Student: What is the target, and where does the binder sit?

Tutor: It is a PaaI family thioesterase from Sphingomicrobium. The site combines strands, the end of a helix and nearby loops, mixing nonpolar side chains with charged ones and exposed backbone. Every effect on binding here is a computational judgement, drawn from predicted structures and their scores rather than measurements.

Student: Here is the target sequence: MTSKQAPRAPEIEEHPDHPGWYWWGGWKKPDSFAAQVGLMLFKQGDEPGTGIVRMFPEERHLNPGGSVHGGCVMTFIDMAMFAGGFAAGMERAHYVTLDCHTRFMDRARAGKPLDCLVRIERATPGGIVFLSGIVTQEGRPCYSYNGTAKKVRDPRKKADDER

And here is the starting binder: SNKAQFLVFQWMSDGWDASDEEYIALGKEALAQVEELHANGEITDKEYDLAMRYIKNQIASAKRNL

Backbone model:
Amino acid sequence: MTSKQAPRAPEIEEHPDHPGWYWWGGWKKPDSFAAQVGLMLFKQGDEPGTGIVRMFPEERHLNPGGSVHGGCVMTFIDMAMFAGGFAAGMERAHYVTLDCHTRFMDRARAGKPLDCLVRIERATPGGIVFLSGIVTQEGRPCYSYNGTAKKVRDPRKKADDER
Amino acid sequence: SNKAQFLVFQWMSDGWDASDEEYIALGKEALAQVEELHANGEITDKEYDLAMRYIKNQIASAKRNL
Repeated sequence: MTSKQAPRAPEIEEHPDHPGWYWWGGWKKPDSFAAQVGLMLFKQGDEPGTGIVRMFPEERHLNPGGSVHGGCVMTFIDMAMFAGGFAAGMERAHYVTLDCHTRFMDRARAGKPLDCLVRIERATPGGIVFLSGIVTQEGRPCYSYNGTAKKVRDPRKKADDER
Repeated sequence: SNKAQFLVFQWMSDGWDASDEEYIALGKEALAQVEELHANGEITDKEYDLAMRYIKNQIASAKRNL
């Protein structure tokens, strides 16, 4: 899954209802694909090179069996790799997703937050970033993942350079 | 309240579209502010370490682009 969901507009704010958690202005757009995940919050992790990203599963996120839909999970993880990666210390840049392998280890339910730990495993000089982590609900491991992001030229700056 | 994290994200937001030179300059100001918070006892050693490593790594990355 290739993604350019890293925020373009860096309006990062502490959320008034979630002290110690932050959000981006770009996630506030109601008509974006990102809005389908709902409220997303992030913060720095407890260890260097880590970040934490949180979402709030609702009934609309569930599959017919009452668990959070696997597609929603993968979308959340893709977005979390960038938000959590930037909170963890990723270089400010435009990125695309090269891959994201997810293991569905247990079901998640609506009504309690999902927390995605994001760890930068390695960032190469050439702009390849290897990320990994586990998604938990109330501390219970639900999903594990490994992903790769690649730094690319900002499309805005690419167009300007060609003028 | 983790005042060091606030400074980190404020710096990241303010400098996102800045030139590498300006981002580095803002980062050095952020380092000084984190040092002051720590010296004043306003953040823990852990919060200090996390913020200092973050800012230093970001500055190093931006310098490679110069």

How do they meet?

Tutor: The binder has three helices. On the first, Q5 and F9 lie against target Y22 and Q44, while M12 and W16 meet target F86. The following loop and second helix surround target R92. The third helix runs past target residues D46 to P48 and F86 to E91. Mutations always refer to the binder, and each design is compared with its parent, the best so far.

Student: What does Y23F/Y54F do?

Tutor: It scores far below the parent. F23 still rests against target R92, but F54 lacks the hydroxyl that bonded to the backbone of target F86, and it leaves A88 and G89. The binder shifts, and its Q5 loses its hold on target Y22 and Q44. Either missing hydroxyl could contribute.

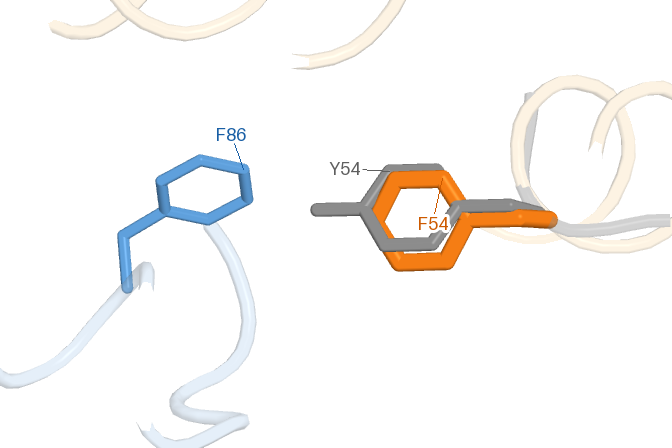
Y54F near target F86, with the old binder laid onto the new pose, the old side chain gray, the new one orange and target residues blue. Dashes in these pictures mark polar contacts in a single prediction; some don't hold up in repeat predictions, and the text doesn't count them.

Student: And Q5A/Q33M?

Tutor: Predicted binding is greatly reduced. Q5 hydrogen bonds to the backbone of target G20 and Q44, which alanine's methyl cannot do. A5 only grazes target Y22 and Q44, and the pose moves. Position 33 has no lasting contact either way, so I suspect the loss of glutamine at position 5.

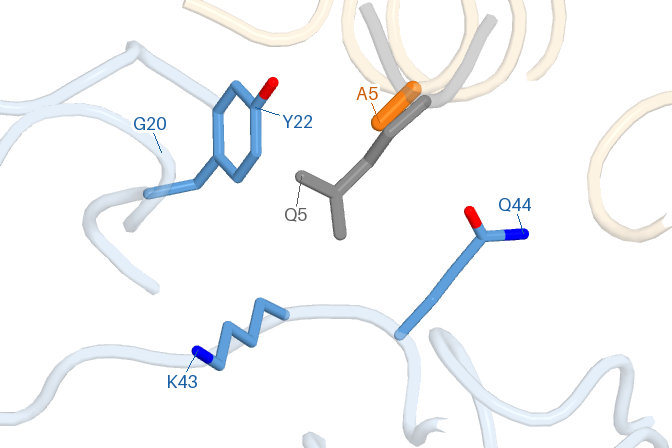
Q5A beside target G20, Y22, K43 and Q44.

Student: How does S19N/R53F fare?

Tutor: It scores about level with the parent. Serine and asparagine at position 19 both just brush target R92. F53 leans on target P48 as arginine does, suggesting that this contact needs some hydrocarbon surface rather than a charge.

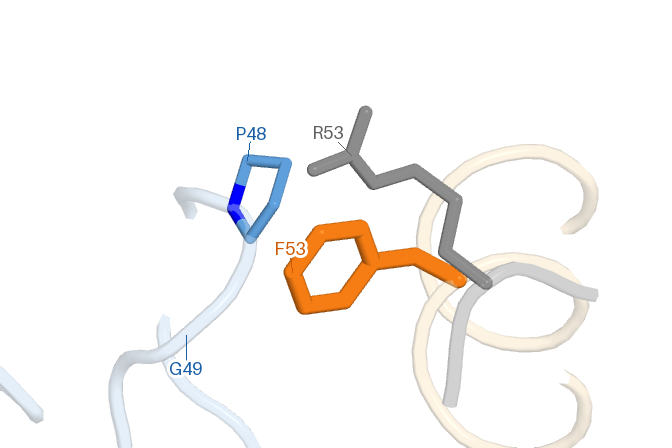
R53F beside target P48 and G49.

Student: What about F6Y/F9Y?

Tutor: The modelled interaction gets much weaker. F6 hardly reaches the target, whereas Y6 spreads over target I12, E13, E14 and Y22 and bonds to the E13 backbone. But the binder shifts: position 9 gives up target I12, K43, Q44 and A87, and binder Q5 loses Y22 and Q44. The new contacts apparently cannot repay those losses.

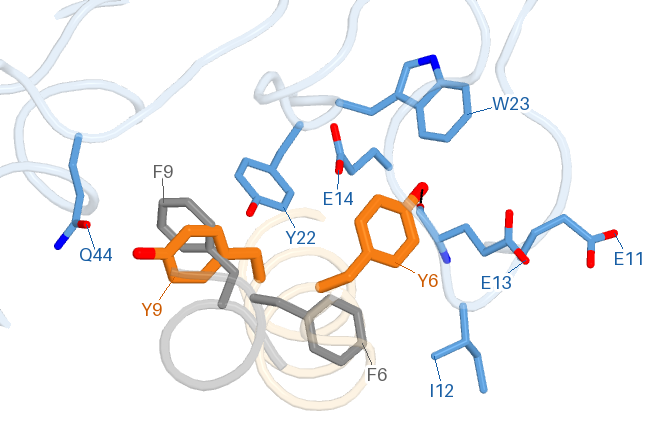
F6Y/F9Y with target I12, E13, E14, Y22 and Q44.

Student: What happens with D17K/Y54F?

Tutor: Predicted binding is improved, and this becomes the parent. Reversing the charge at position 17 trades a salt bridge with target R156 for one with E11, and binder S13 and W16 also gain contact with E11. F54 gives up the hydrogen bond to target F86 but lies against A87, A88 and G89, small residues that suit a flat ring. Y54F also appears in the first design, so its effect may depend on its partner, and neither mutation earns the credit alone.

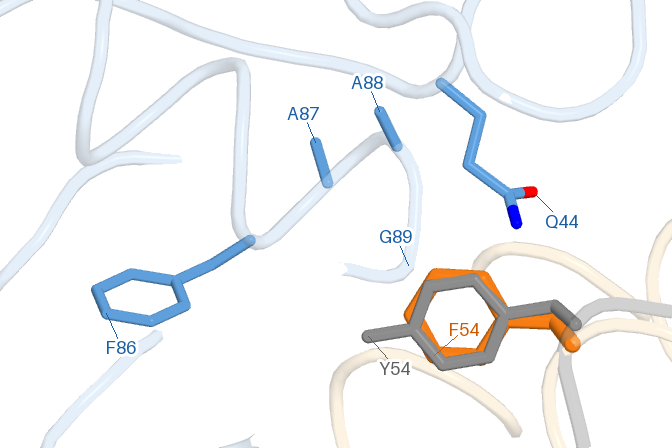
Y54F beside target Q44 and F86 to G89.

Student: With those in place, what does F6K/S61D do?

Tutor: It scores above the parent, and both mutations carry forward. Position 6 exchanges contact with target Y22 for a salt bridge to E14, a plausible gain. D61 touches target E91 as serine does, but puts two negative charges close together, so its contacts offer no explanation for the improvement.

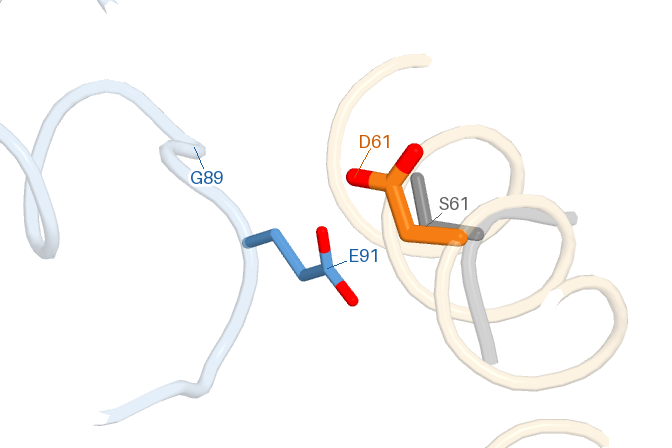
S61D near target G89 and E91.

Student: And K46H/R64K?

Tutor: Predicted binding is essentially unchanged, so the parent stays. Histidine keeps lysine's hydrogen bond to the backbone of target D46, and position 64 has no consistent contact with either side chain. Binder N65 loses a bond to target K151 at no evident cost.

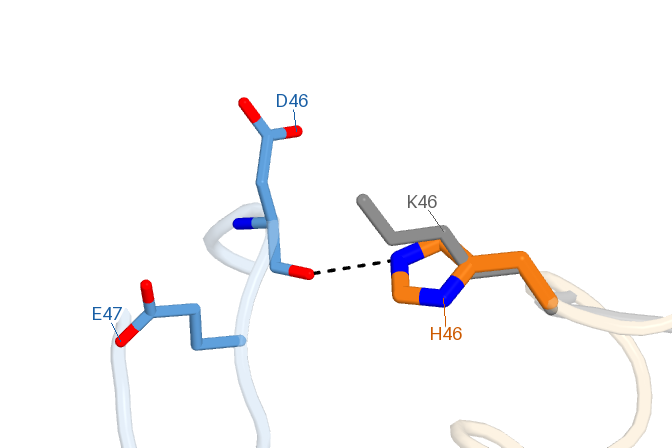
K46H beside target D46 and E47.

Student: What comes of Q5T/Y23D?

Tutor: It is far inferior by the score. The shorter T5 still reaches target Y22 and Q44 but loses glutamine's bonds to the target backbone. D23 replaces a ring against target R92 with a salt bridge, while the backbone bonds to R92 move from binder G15 and W16 to W11 and M12. Either disturbance could be responsible.

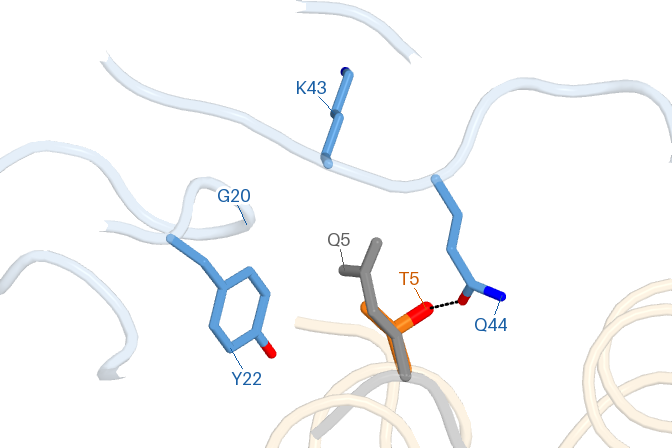
Q5T beside target G20, Y22, K43 and Q44.

Student: How about D14I/F54I?

Tutor: The modelled interaction gets weaker. Position 14 goes from no stable contact to a glancing one with target P10. I54 keeps target A88 and G89 but trades A87 for Q44, and binder S13 and W16 lose E11. A branched side chain may seat the binder less well than a ring.

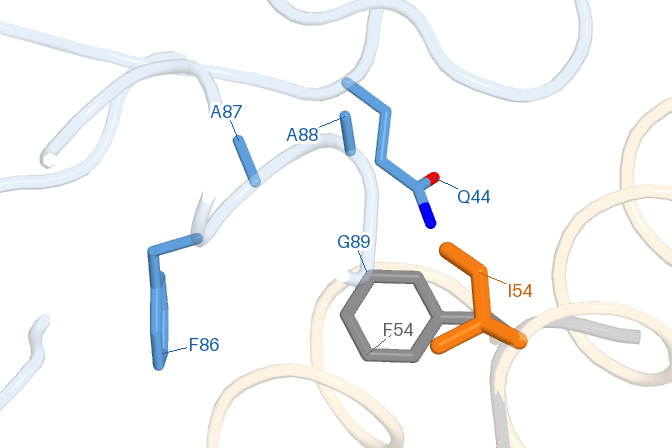
F54I beside target Q44 and F86 to G89.

Student: What does F9V/N40D give?

Tutor: It scores roughly the same as the parent. F9 touches target Y22, F42, K43, Q44 and A87, whereas valine reaches only I12 and Y22. Position 40 stays clear of the target. The contacts do not explain why so much lost surface costs so little.

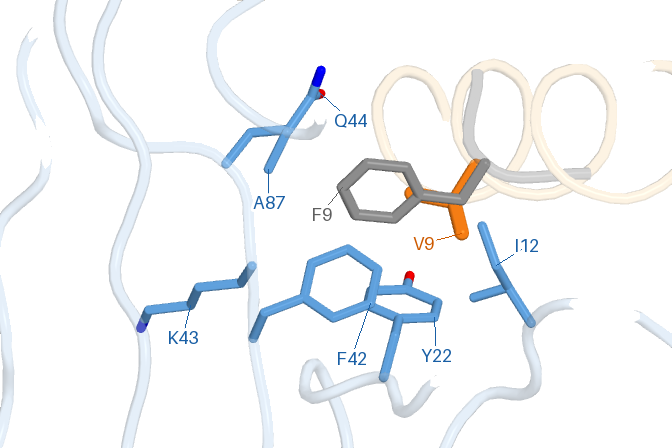
F9V among target I12, Y22, F42, K43, Q44 and A87.

Student: And K17R/L50M?

Tutor: The modelled interaction holds steady. Arginine preserves the salt bridge to target E11, though it also approaches the positive R8 and R156. Methionine keeps leucine's contacts with target E47 and P48 and adds D46. Both preserve the basic chemistry, and the parent is retained.

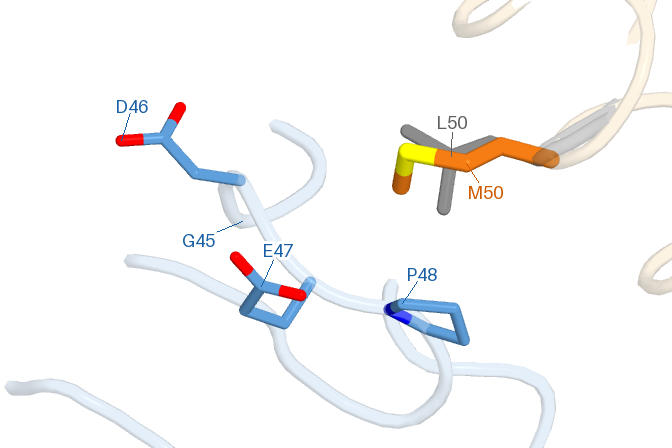
L50M along target G45 to P48.

Student: What about F9A/Y23I?

Tutor: Predicted binding is sharply reduced. A9 retains only target Y22, and binder Q5 loses its bonds to the backbone of target G20 and Q44. I23 scarcely reaches target R92, where tyrosine lies against it. Alanine may be too small to support this patch, but the missing ring at position 23 could matter as much.

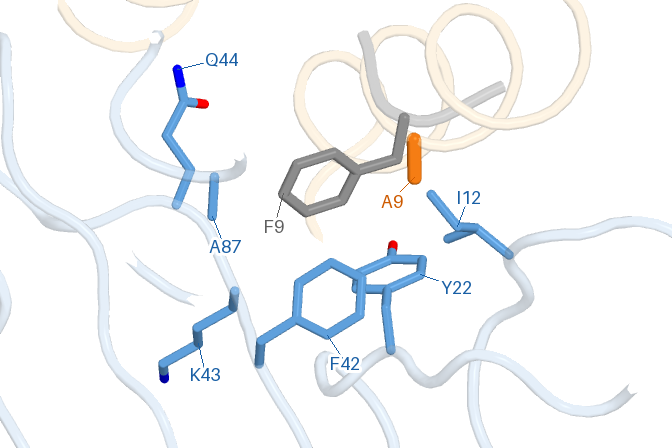
F9A among target I12, Y22, F42, K43, Q44 and A87.

Student: How does F9Y/R53Q compare?

Tutor: It is about equal by the score. Y9 keeps phenylalanine's contacts and adds hydrogen bonds to the backbone of target Q44 and A87, though binder Q5 loses G20. Q53 stays against target P48, as arginine does. Tyrosine can evidently fit at position 9, so the F6Y/F9Y result may reflect Y6 or the different parent.

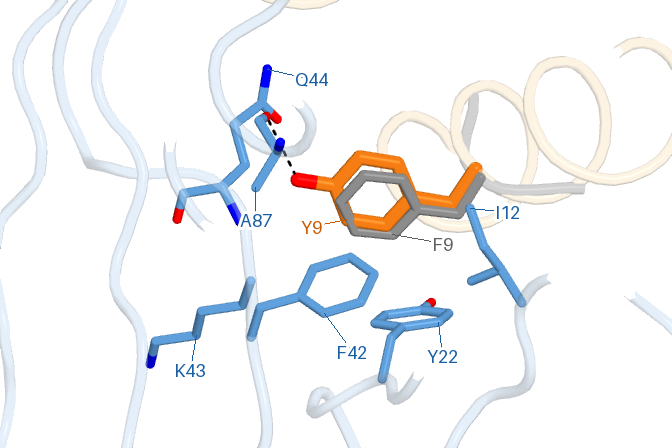
F9Y among target I12, Y22, F42, K43, Q44 and A87.

Student: What happens with K6E/F9M?

Tutor: Predicted binding is about unchanged. The flexible, nonpolar M9 keeps target Y22, F42 and Q44, trading K43 and A87 for I12. E6 turns the salt bridge with target E14 into a meeting of like charges. Unless methionine compensates, that bridge matters little, which cautions against crediting it for the gain with F6K/S61D.

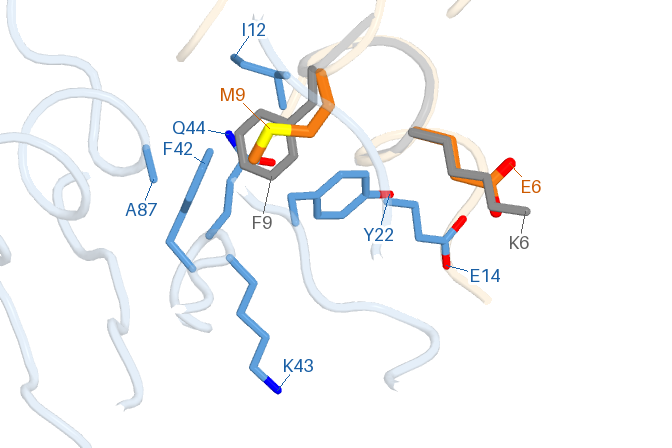
K6E/F9M with target I12, E14, Y22, F42 and Q44.

Student: And Y23F/F54I?

Tutor: This scores below the parent. F23 keeps a ring against target R92, while I54 leaves target A87 and A88 and touches Q44 and G89. Binder S13 and W16 lose target E11, just as with D14I/F54I. The repetition points toward isoleucine, although the missing hydroxyl at position 23 may contribute.

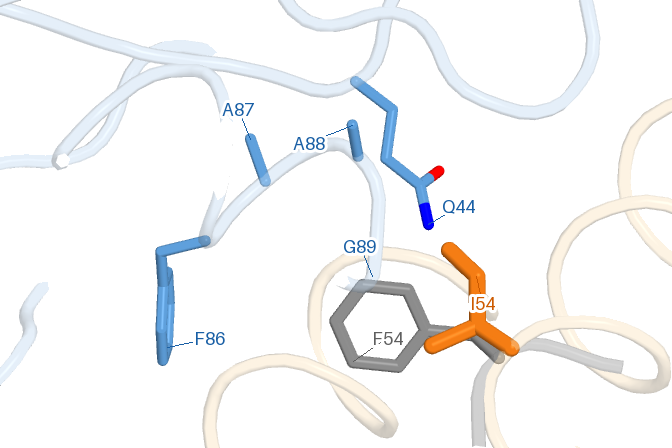
F54I near target Q44 and F86 to G89.

Student: What does A18W/Q58N do?

Tutor: The modelled interaction becomes far weaker. The backbone of A18 bonds to target R92, and that bond disappears with tryptophan, perhaps because its bulk disturbs the loop. N58, one carbon shorter than glutamine, still bonds to the backbone of target G89 but misses M90. Their separate costs are unknown.

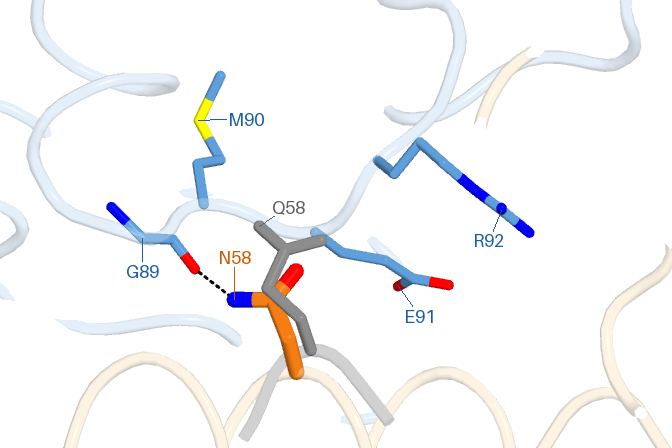
Q58N beside target G89, M90, E91 and R92.

Student: Which design is best overall?

Tutor: The one carrying F6K/D17K/Y54F/S61D, which scores far above the start and has a confidently predicted interface. Its sequence is: SNKAQKLVFQWMSDGWKASDEEYIALGKEALAQVEELHANGEITDKEYDLAMRFIKNQIADAKRNL

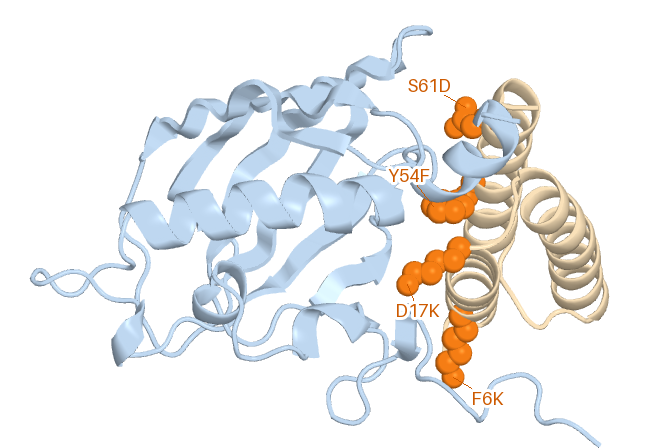
The final complex, with the target pale blue, the binder pale orange and side chains that differ from the start as orange spheres.

Student: So what does this target want from a binder?

Tutor: Mutations come in pairs, so single positions remain inferences. The predictions favor glutamines at binder positions 5 and 58, long enough to bond to the target backbone at G20 and Q44, and at G89 and M90. They favor a ring at 54 over target A87 to G89, and a positive side chain at 17 facing target E11. Around target R92, they favor keeping the small A18 and the aromatic Y23. Binder M12 and W16 against target F86, and D20 paired with R92, also carry the interface, though none is varied here.

Position 9 accepts phenylalanine, valine, methionine or, in this parent, tyrosine near target Y22. Positions 46, 50 and 53 tolerate the replacements tried, and the charge at 6 seems flexible.

The predictions argue against shortening either glutamine, alanine at 9, bulk at 18, replacing Y23 and isoleucine at 54. They also warn against new contacts, such as those of Y6, that come with a shifted pose and the loss of Q5's hold on the target.